# Minibinder substitutions against a NUDIX hydrolase

The target is a NUDIX hydrolase from Alphaproteobacteria.

Target sequence: MRPFGLIDALKGAIGPGLSRPAELQVGALCWREKSGRREYLLVNTLNTRRWIVPKGWPMKGRSLAEAASIEAWEEAGVRGRLGEQPIGSYVYDKLTDTGLPVRCEVQVFPIEVSELADSYPEKRRRDRRWVTREEAMKLLGEPDLKRLIATV

Starting binder sequence: GPPHVQFGHFTMDLTNLSLAQAEAGREALRRAFGDDVFAAAVWRRGPDRYRILLLLEIEASDEAYYAEHYRKYQRAIRIVARAL

Co-folded model of the target and the binder:
């Protein structure tokens, strides 16, 4: 039996320059094929109106993929076929109420969109927008998320 | 401040192993940490490369959390190594 190797044992366990490990979030890359072109569904943030993917915290009693699907429903009205394997992840610093940033790592799960609902929990609080990969590269602000979108 | 339940997020990127070996590692972690396991997953990263993700409920004060997280992580590495 061949020996195994450990490439990155501490990655994600300890945040950069802080005493705290990264917090885990889940996100959804909602996609469709339209006229031979893949498009992605983005939403904006509540206060800053920056374009992002639907995302949120893990949920008790749900797999990480299911939690991402629920966030996609609540934030964007998405229904579709959920992939159970993430396509990648990205990190960002979340500003807390105390002003101390918290590093978050978002595991991103794919959803092939079959429909968008006209009524959904956060409709009044967020916009949603279909974009091409090129448009996503222009609209997204988080470097690691841009990198992830470029590879899919 | 007082102890409370917090979430500890751990990943291990492993090479030169099969899916079955990665799954054995995940199952060993689930057995060892028991009811504290919020989530445990194996994700394929390449032909013989897998990531094990473990999300634990950790009861600790904010002051103690980093040390507890690190201790749990070191234990998790040992558990996986033994299972392989």
């Amino acid at each position: 039996m061949r020996p195994f190797g450990l490439i990155d044992a501490l990655k994600g366990a300890i945040g950069p320059g802080l005493s705290r490990p990264a917090e885990l979030q889940v996100g959804a890359l909602c996609w469709r094929e339209k006229s031979g072109r893949r498009e992605y569904l983005l939403v904006n943030t509540l206060n800053t109106r920056r374009w992002i993917v639907p995302k949120g915290w893990p949920m008790k009693g749900r797999s990480l993929a299911e939690a991402a699907s629920i966030e996609a429903w609540e934030e964007a009205g998405v229904r579709g076929r959920l992939g159970e394997q993430p396509i990648g992840s990205y990190v960002y610093d979340k500003l807390t109420d105390t002003g101390l940033p918290v590093r978050c790592e978002v595991q991103v799960f794919p959803i092939e969109v079959s429909e968008l609902a006209d009524s959904y929990p956060e409709k009044r609080r967020r916009d949603r927008r279909w974009v091409t990969r090129e448009e996503a590269m222009k609209l997204l602000g988080e470097p690691d998320l841009k990198r992830l979108i470029a590879t899919v | 401040g007082p102890p409370h339940v917090q979430f500890g997020h751990f990943t291990m990127d492993l090479t030169n192993l099969s899916l079955a070996q990665a799954e054995a590692g995940r199952e060993a972690l689930r057995r060892a940490f028991g009811d504290d396991v919020f989530a445990a997953a194996v994700w394929r990263r390449g032909p013989d490369r897998y990531r094990i993700l473990l999300l634990l409920e950790i009861e600790a004060s904010d002051e103690a959390y980093y040390a507890e997280h690190y201790r749990k992580y070191q234990r998790a590495i040992r558990i996986v190594a033994r299972a392989l």

All structures and binding outcomes here are computed predictions, not measurements.

## 1. What does D to E at position 62 do?

In the starting design, the first template, binder D62 sits in helix 2 and makes no lasting contact with the target. The mutant is far inferior by the score. It cannot be placed reliably on the target, and the contacts do not explain why so mild a substitution costs so much.

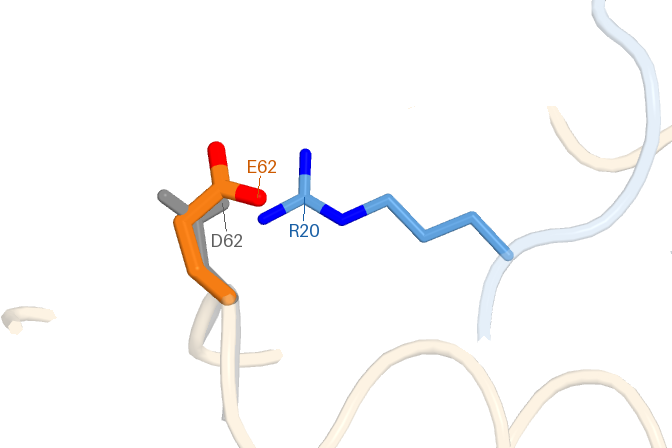
D to E at position 62, overlaid on the template's pose near target R20, with the old side chain gray, the new one orange and the target blue. Each close-up shows one of several predicted models, with close polar atoms joined by dashes; the text goes by what most predictions agree on, which may be fewer bonds.

## 2. How do H to F at position 9 and Y to A at position 66 fare together?

Binder H9, in strand 1, rests against target L24 and E105, while binder Y66, in helix 2, meets target S19, R20 and P21. By the score, the pair is far inferior to the template. No dependable binding mode emerges, and this mutant alone cannot show which substitution is responsible.

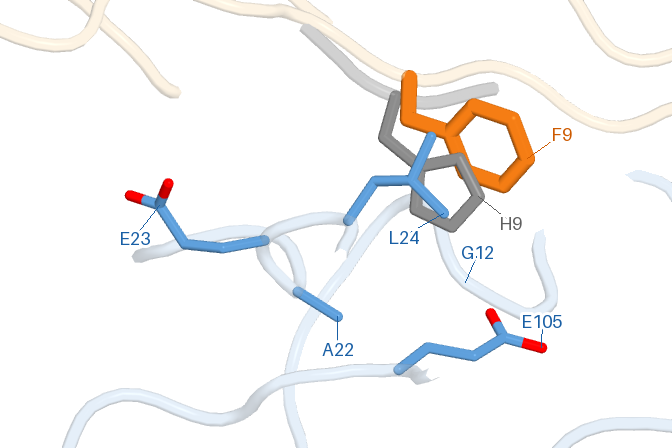
H to F at position 9, overlaid on the template's pose, with target A22, E23, L24 and E105.

## 3. What follows from L to S at position 14?

Binder L14, in strand 1, nestles against target F4 and L6. The substitution proves far inferior by the score, leaving the binder's placement uncertain. Small, polar serine is probably a poor partner for these two hydrophobic side chains.

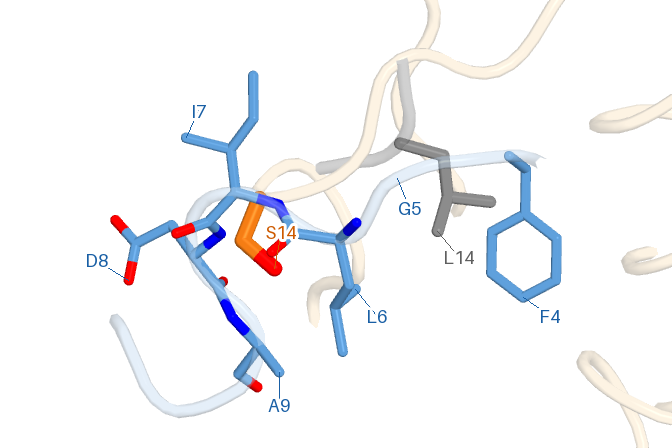
L to S at position 14, overlaid on the template's pose, with target F4 through A9.

## 4. What about L to F at position 14 with N to Q at position 16?

Binder L14 contacts target F4 and L6, and binder N16, in the following loop, hydrogen-bonds to target R2. This mutant is far inferior by the score and has no trustworthy modelled complex. Phenylalanine may crowd the site, or the longer glutamine may misplace the hydrogen bond, but the two effects are not separated here.

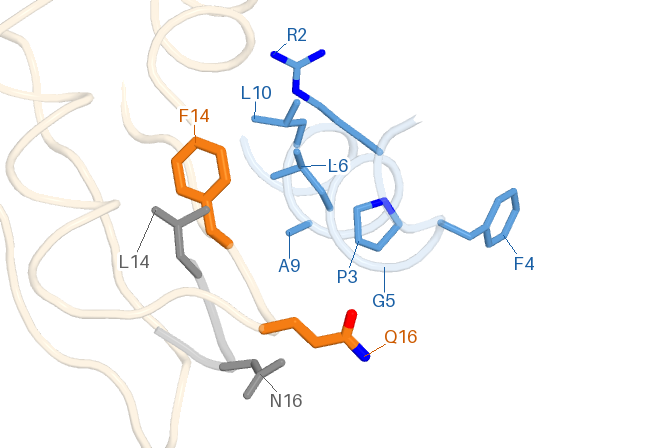
L to F at position 14 and N to Q at position 16, with target R2, P3, F4 and L6.

## 5. How does Y to M at position 70 compare?

Binder Y70, in helix 2, only grazes target L10. The mutant is about level by the score, so the template stays. Methionine settles against target I14, while binder Y66 loses contact with target S19. The changes may offset each other, or this position may simply contribute little.

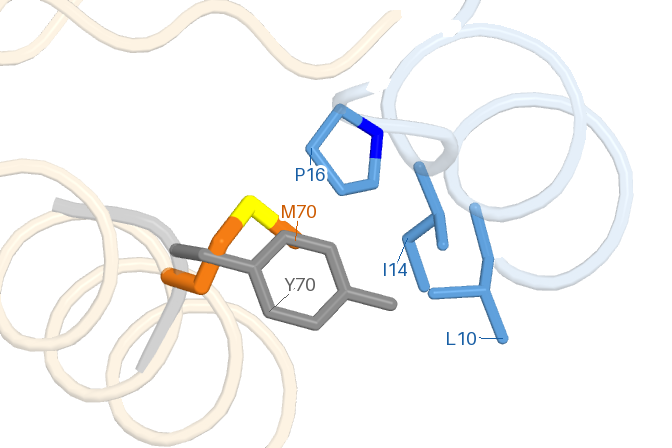
Y to M at position 70, with target L10, I14 and P16.

## 6. What happens with H to D at position 69?

Binder H69, in helix 2, lies against target P21. The result is far inferior by the score, and the prediction finds no reliable fit. A flat histidine ring can cover a proline ring, whereas a short, charged aspartate probably cannot and is costly to shield from water.

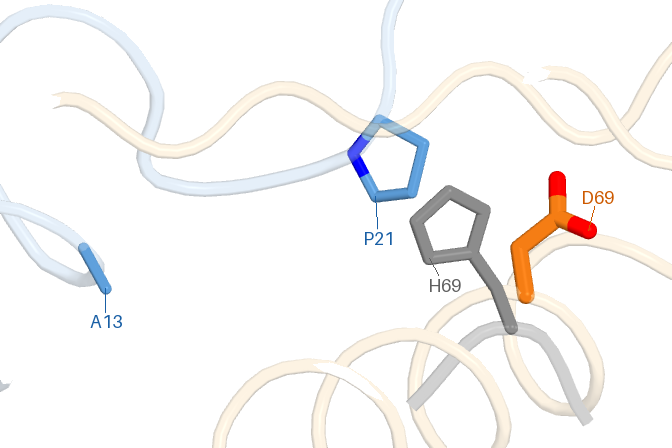
H to D at position 69, with target A13 and P21.

## 7. What does Y to A at position 66 do alone?

Binder Y66 reaches from helix 2 to the target loop at S19, R20 and P21. By the score, this mutant is far superior, and it becomes the template. Alanine only brushes target G17, S19 and P21, but binder Q6 gains a hydrogen bond to target R20. Removing the bulky ring may let the loop settle more comfortably. The result also points to H to F at position 9 as the harmful substitution in mutant 2, perhaps because phenylalanine offers target E105 no polar partner.

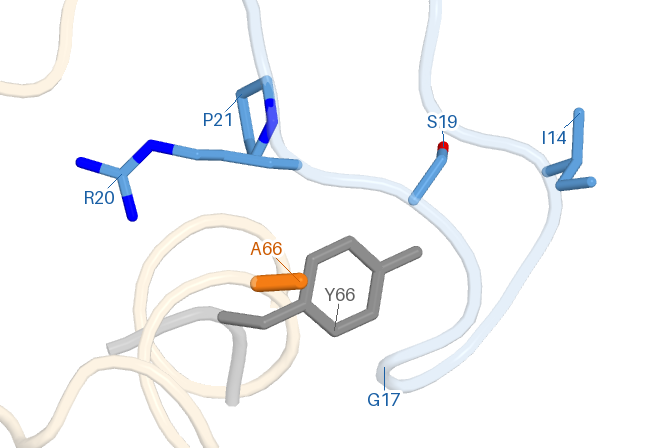
Y to A at position 66, with target G17, S19, R20 and P21.

## 8. How does F to R at position 38 fare?

Binder F38, in strand 2, covers target P58, M59 and K60. Arginine here is far inferior by the score, with no credible placement on the target. Its positive charge may repel target K60, and it is probably ill suited to the nonpolar proline and methionine.

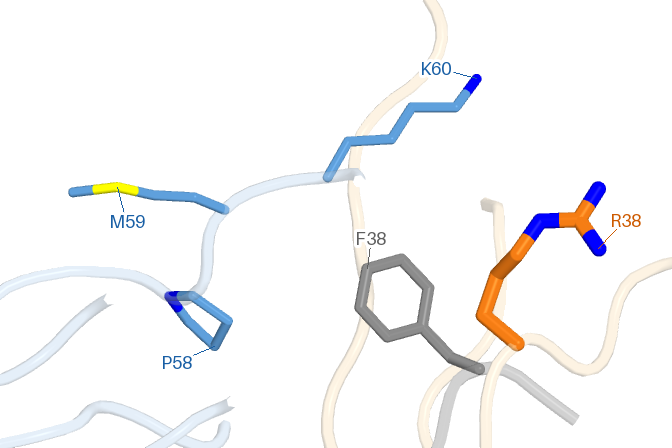
F to R at position 38, with target P58, M59 and K60.

## 9. What comes of F to R at position 7?

Binder F7, in strand 1, makes only glancing contact with target E23. The mutant is superior by the score and is carried forward. Arginine lightly touches target E23 and P58, and binder A81 loses contact with target F4. A positive charge may suit the neighborhood of acidic E23, though such faint contacts leave the reason uncertain.

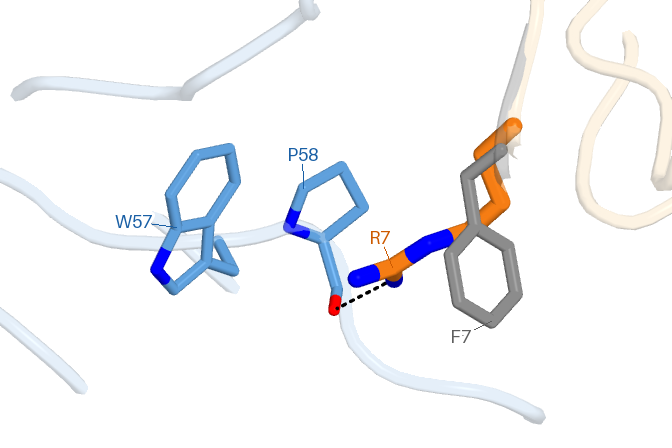
F to R at position 7, with target W57 and P58.

## 10. What is the effect of Y to F at position 65?

Binder Y65, in helix 2, leans on target R20 and P21. Superior by the score, this mutant takes over as the template. Phenylalanine keeps both contacts. Elsewhere, binder M12 and A81 regain contact with target L6 and F4, respectively, and binder D35 forms a backbone hydrogen bond with target K60. The ring seems to be what matters, and dropping its hydroxyl may let the binder seat more snugly.

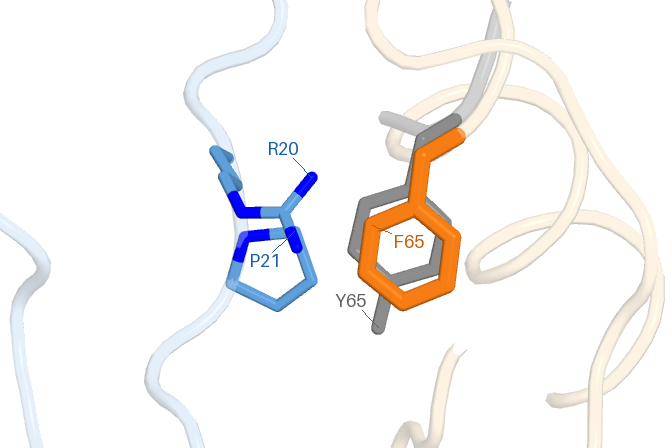
Y to F at position 65, with target R20 and P21.

## 11. How does W to M at position 43 turn out?

Binder W43, in strand 2, spans target L64, Q85, P86, Q107 and F109. The score rates the mutant far inferior, and its position on the target becomes unclear. A slender, flexible methionine probably cannot fill the broad site that tryptophan's rigid double ring occupies.

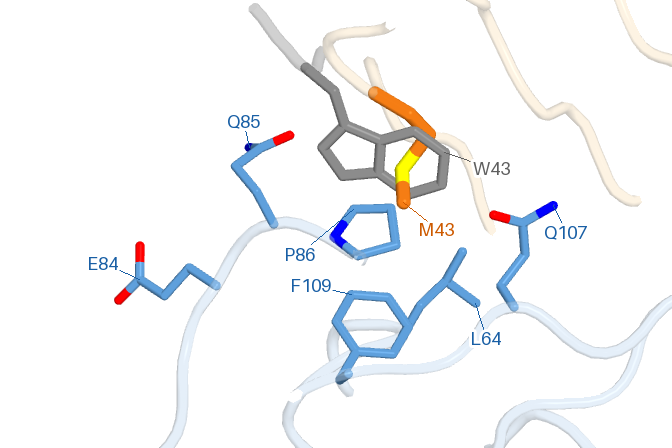
W to M at position 43, with target L64, Q85, P86, Q107 and F109.

## 12. What about H to R at position 69?

In the current template, binder H69 touches target L10 and P21. The substitution is far inferior by the score. The binder shifts, and arginine merely skims target G12, A13 and I14. Binder Q6 loses its hydrogen bond to target R20, and the backbone bonds from binder D13 and T15 to target I7 and G5 disappear. Since both aspartate and arginine fare badly, the site seems to prefer a compact, largely neutral ring.

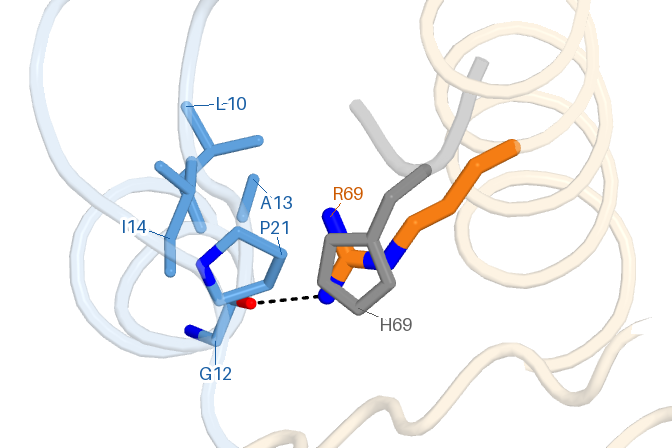
H to R at position 69, with target L10, G12, A13, I14 and P21.

## 13. What does L to F at position 55 do?

Binder L55, in strand 3, fits against target L24 and P58. This mutant comes out far inferior by the score and yields no dependable complex. Both side chains are hydrophobic, so the likely problem is shape: the larger, flatter ring may not fit leucine's space.

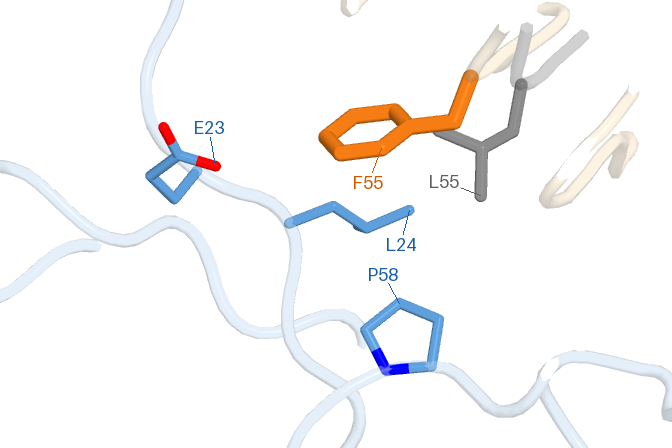
L to F at position 55, with target E23, L24 and P58.

## 14. How do F to V at position 38 and Y to K at position 73 fare together?

Binder F38 lies over target P58, M59 and K60. Binder Y73, in helix 2, hydrogen-bonds to target D8 and contacts target L10. The pair is superior by the score, and both substitutions enter the template.

Valine keeps only the K60 contact, and lysine just reaches D8. Binder N16 loses a hydrogen bond to the backbone of target P3, and binder L53 parts from target L64. These thinner contacts do not explain the gain. Lysine may be attracted to acidic D8, or valine may ease crowding without adding arginine's charge, but neither can be credited alone.

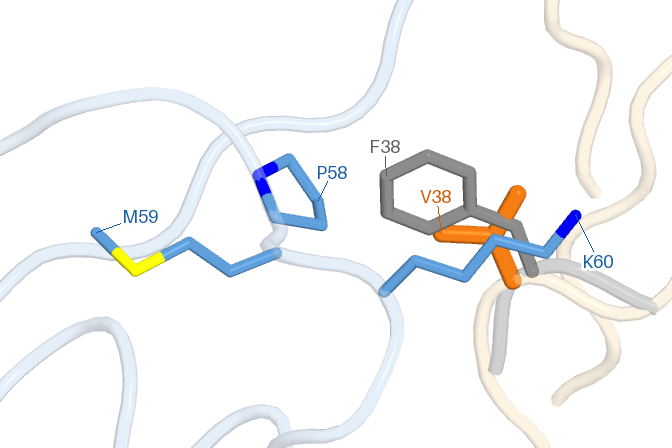
F to V at position 38, with target P58, M59 and K60.

## 15. What follows from Y to E at position 70?

Binder Y70 has no persistent target contact in this template. By the score the two designs are roughly equal, and the substitution is not kept. Glutamate grazes target K11, while binder H9 and L53 pick up contacts with target E105 and L64, respectively. With methionine also tolerated, position 70 appears peripheral.

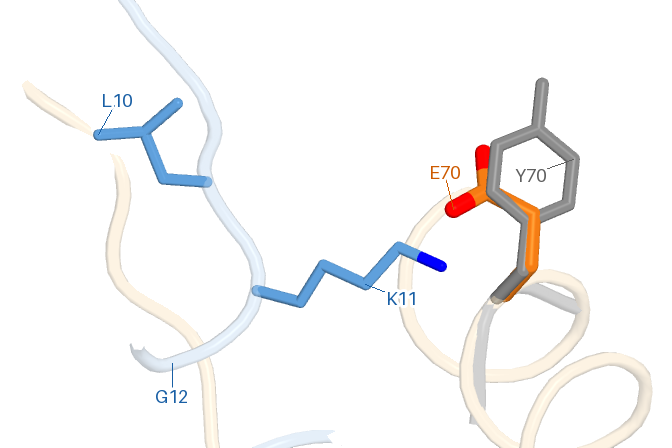
Y to E at position 70, with target L10, K11 and G12.

## 16. What does N to Q at position 16 do alone?

Binder N16 now only brushes target R2, P3 and F4 from its loop. The mutant is comparable by the score, so the template is unchanged. Glutamine finds no stable partner, binder T15 loses its backbone bond to target G5, and binder L84 leaves target F4. This tolerance suggests that L to F at position 14 causes the drop in mutant 4, although the templates differ.

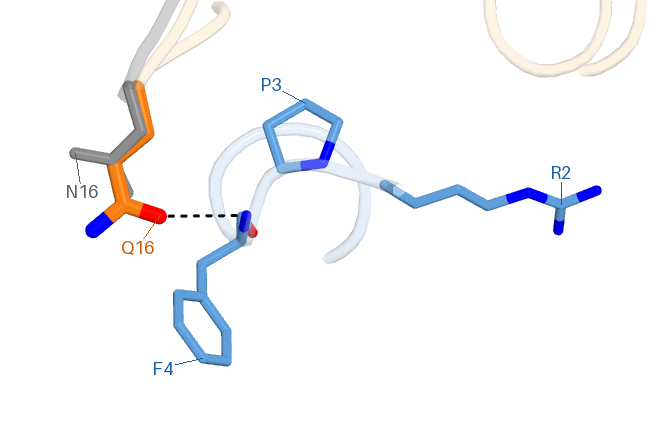
N to Q at position 16, with target R2, P3 and F4.

## Which design ranks highest?

Mutant 14 is the best overall, far superior to the start by the score, and its interface is predicted with confidence. It carries F to R at position 7, F to V at position 38, Y to F at position 65, Y to A at position 66 and Y to K at position 73.

Final binder sequence: GPPHVQRGHFTMDLTNLSLAQAEAGREALRRAFGDDVVAAAVWRRGPDRYRILLLLEIEASDEAFAAEHYRKKQRAIRIVARAL

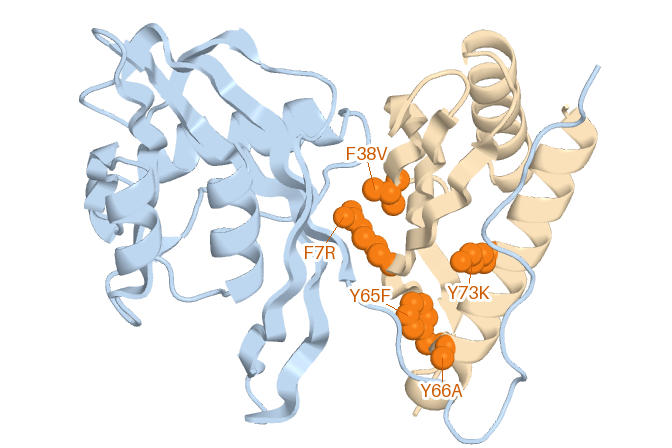
The final complex, with the target pale blue, the binder pale orange and side chains that differ from the start as orange spheres.

## What does this target want from a binder?

The predictions favor closely fitted hydrophobic side chains on the binder's strands: tryptophan at 43 for the target patch around L64, P86 and F109, leucine at 55 for target L24 and P58, and leucine at 14 for target F4. Hydrogen bonds complete this face in the final model, where binder D13 and T15 pair with the target backbone at I7 and G5, and binder H9 bonds to target A22 and E105.

Along the target loop around R20 and P21, the predictions favor phenylalanine at binder position 65, a small alanine at 66 and histidine at 69. They also favor arginine at 7, which in the final model bonds to the backbone of target P58, and valine at 38 together with lysine at 73. Binder positions 16 and 70 tolerate the substitutions tried singly.

The predictions disfavor aspartate or arginine at binder position 69, arginine at 38, methionine at 43, serine at 14 and, for unclear reasons, glutamate at 62. They also argue against phenylalanine at 55, and probably at 9 and 14, so fit appears to count for more than added hydrophobic bulk.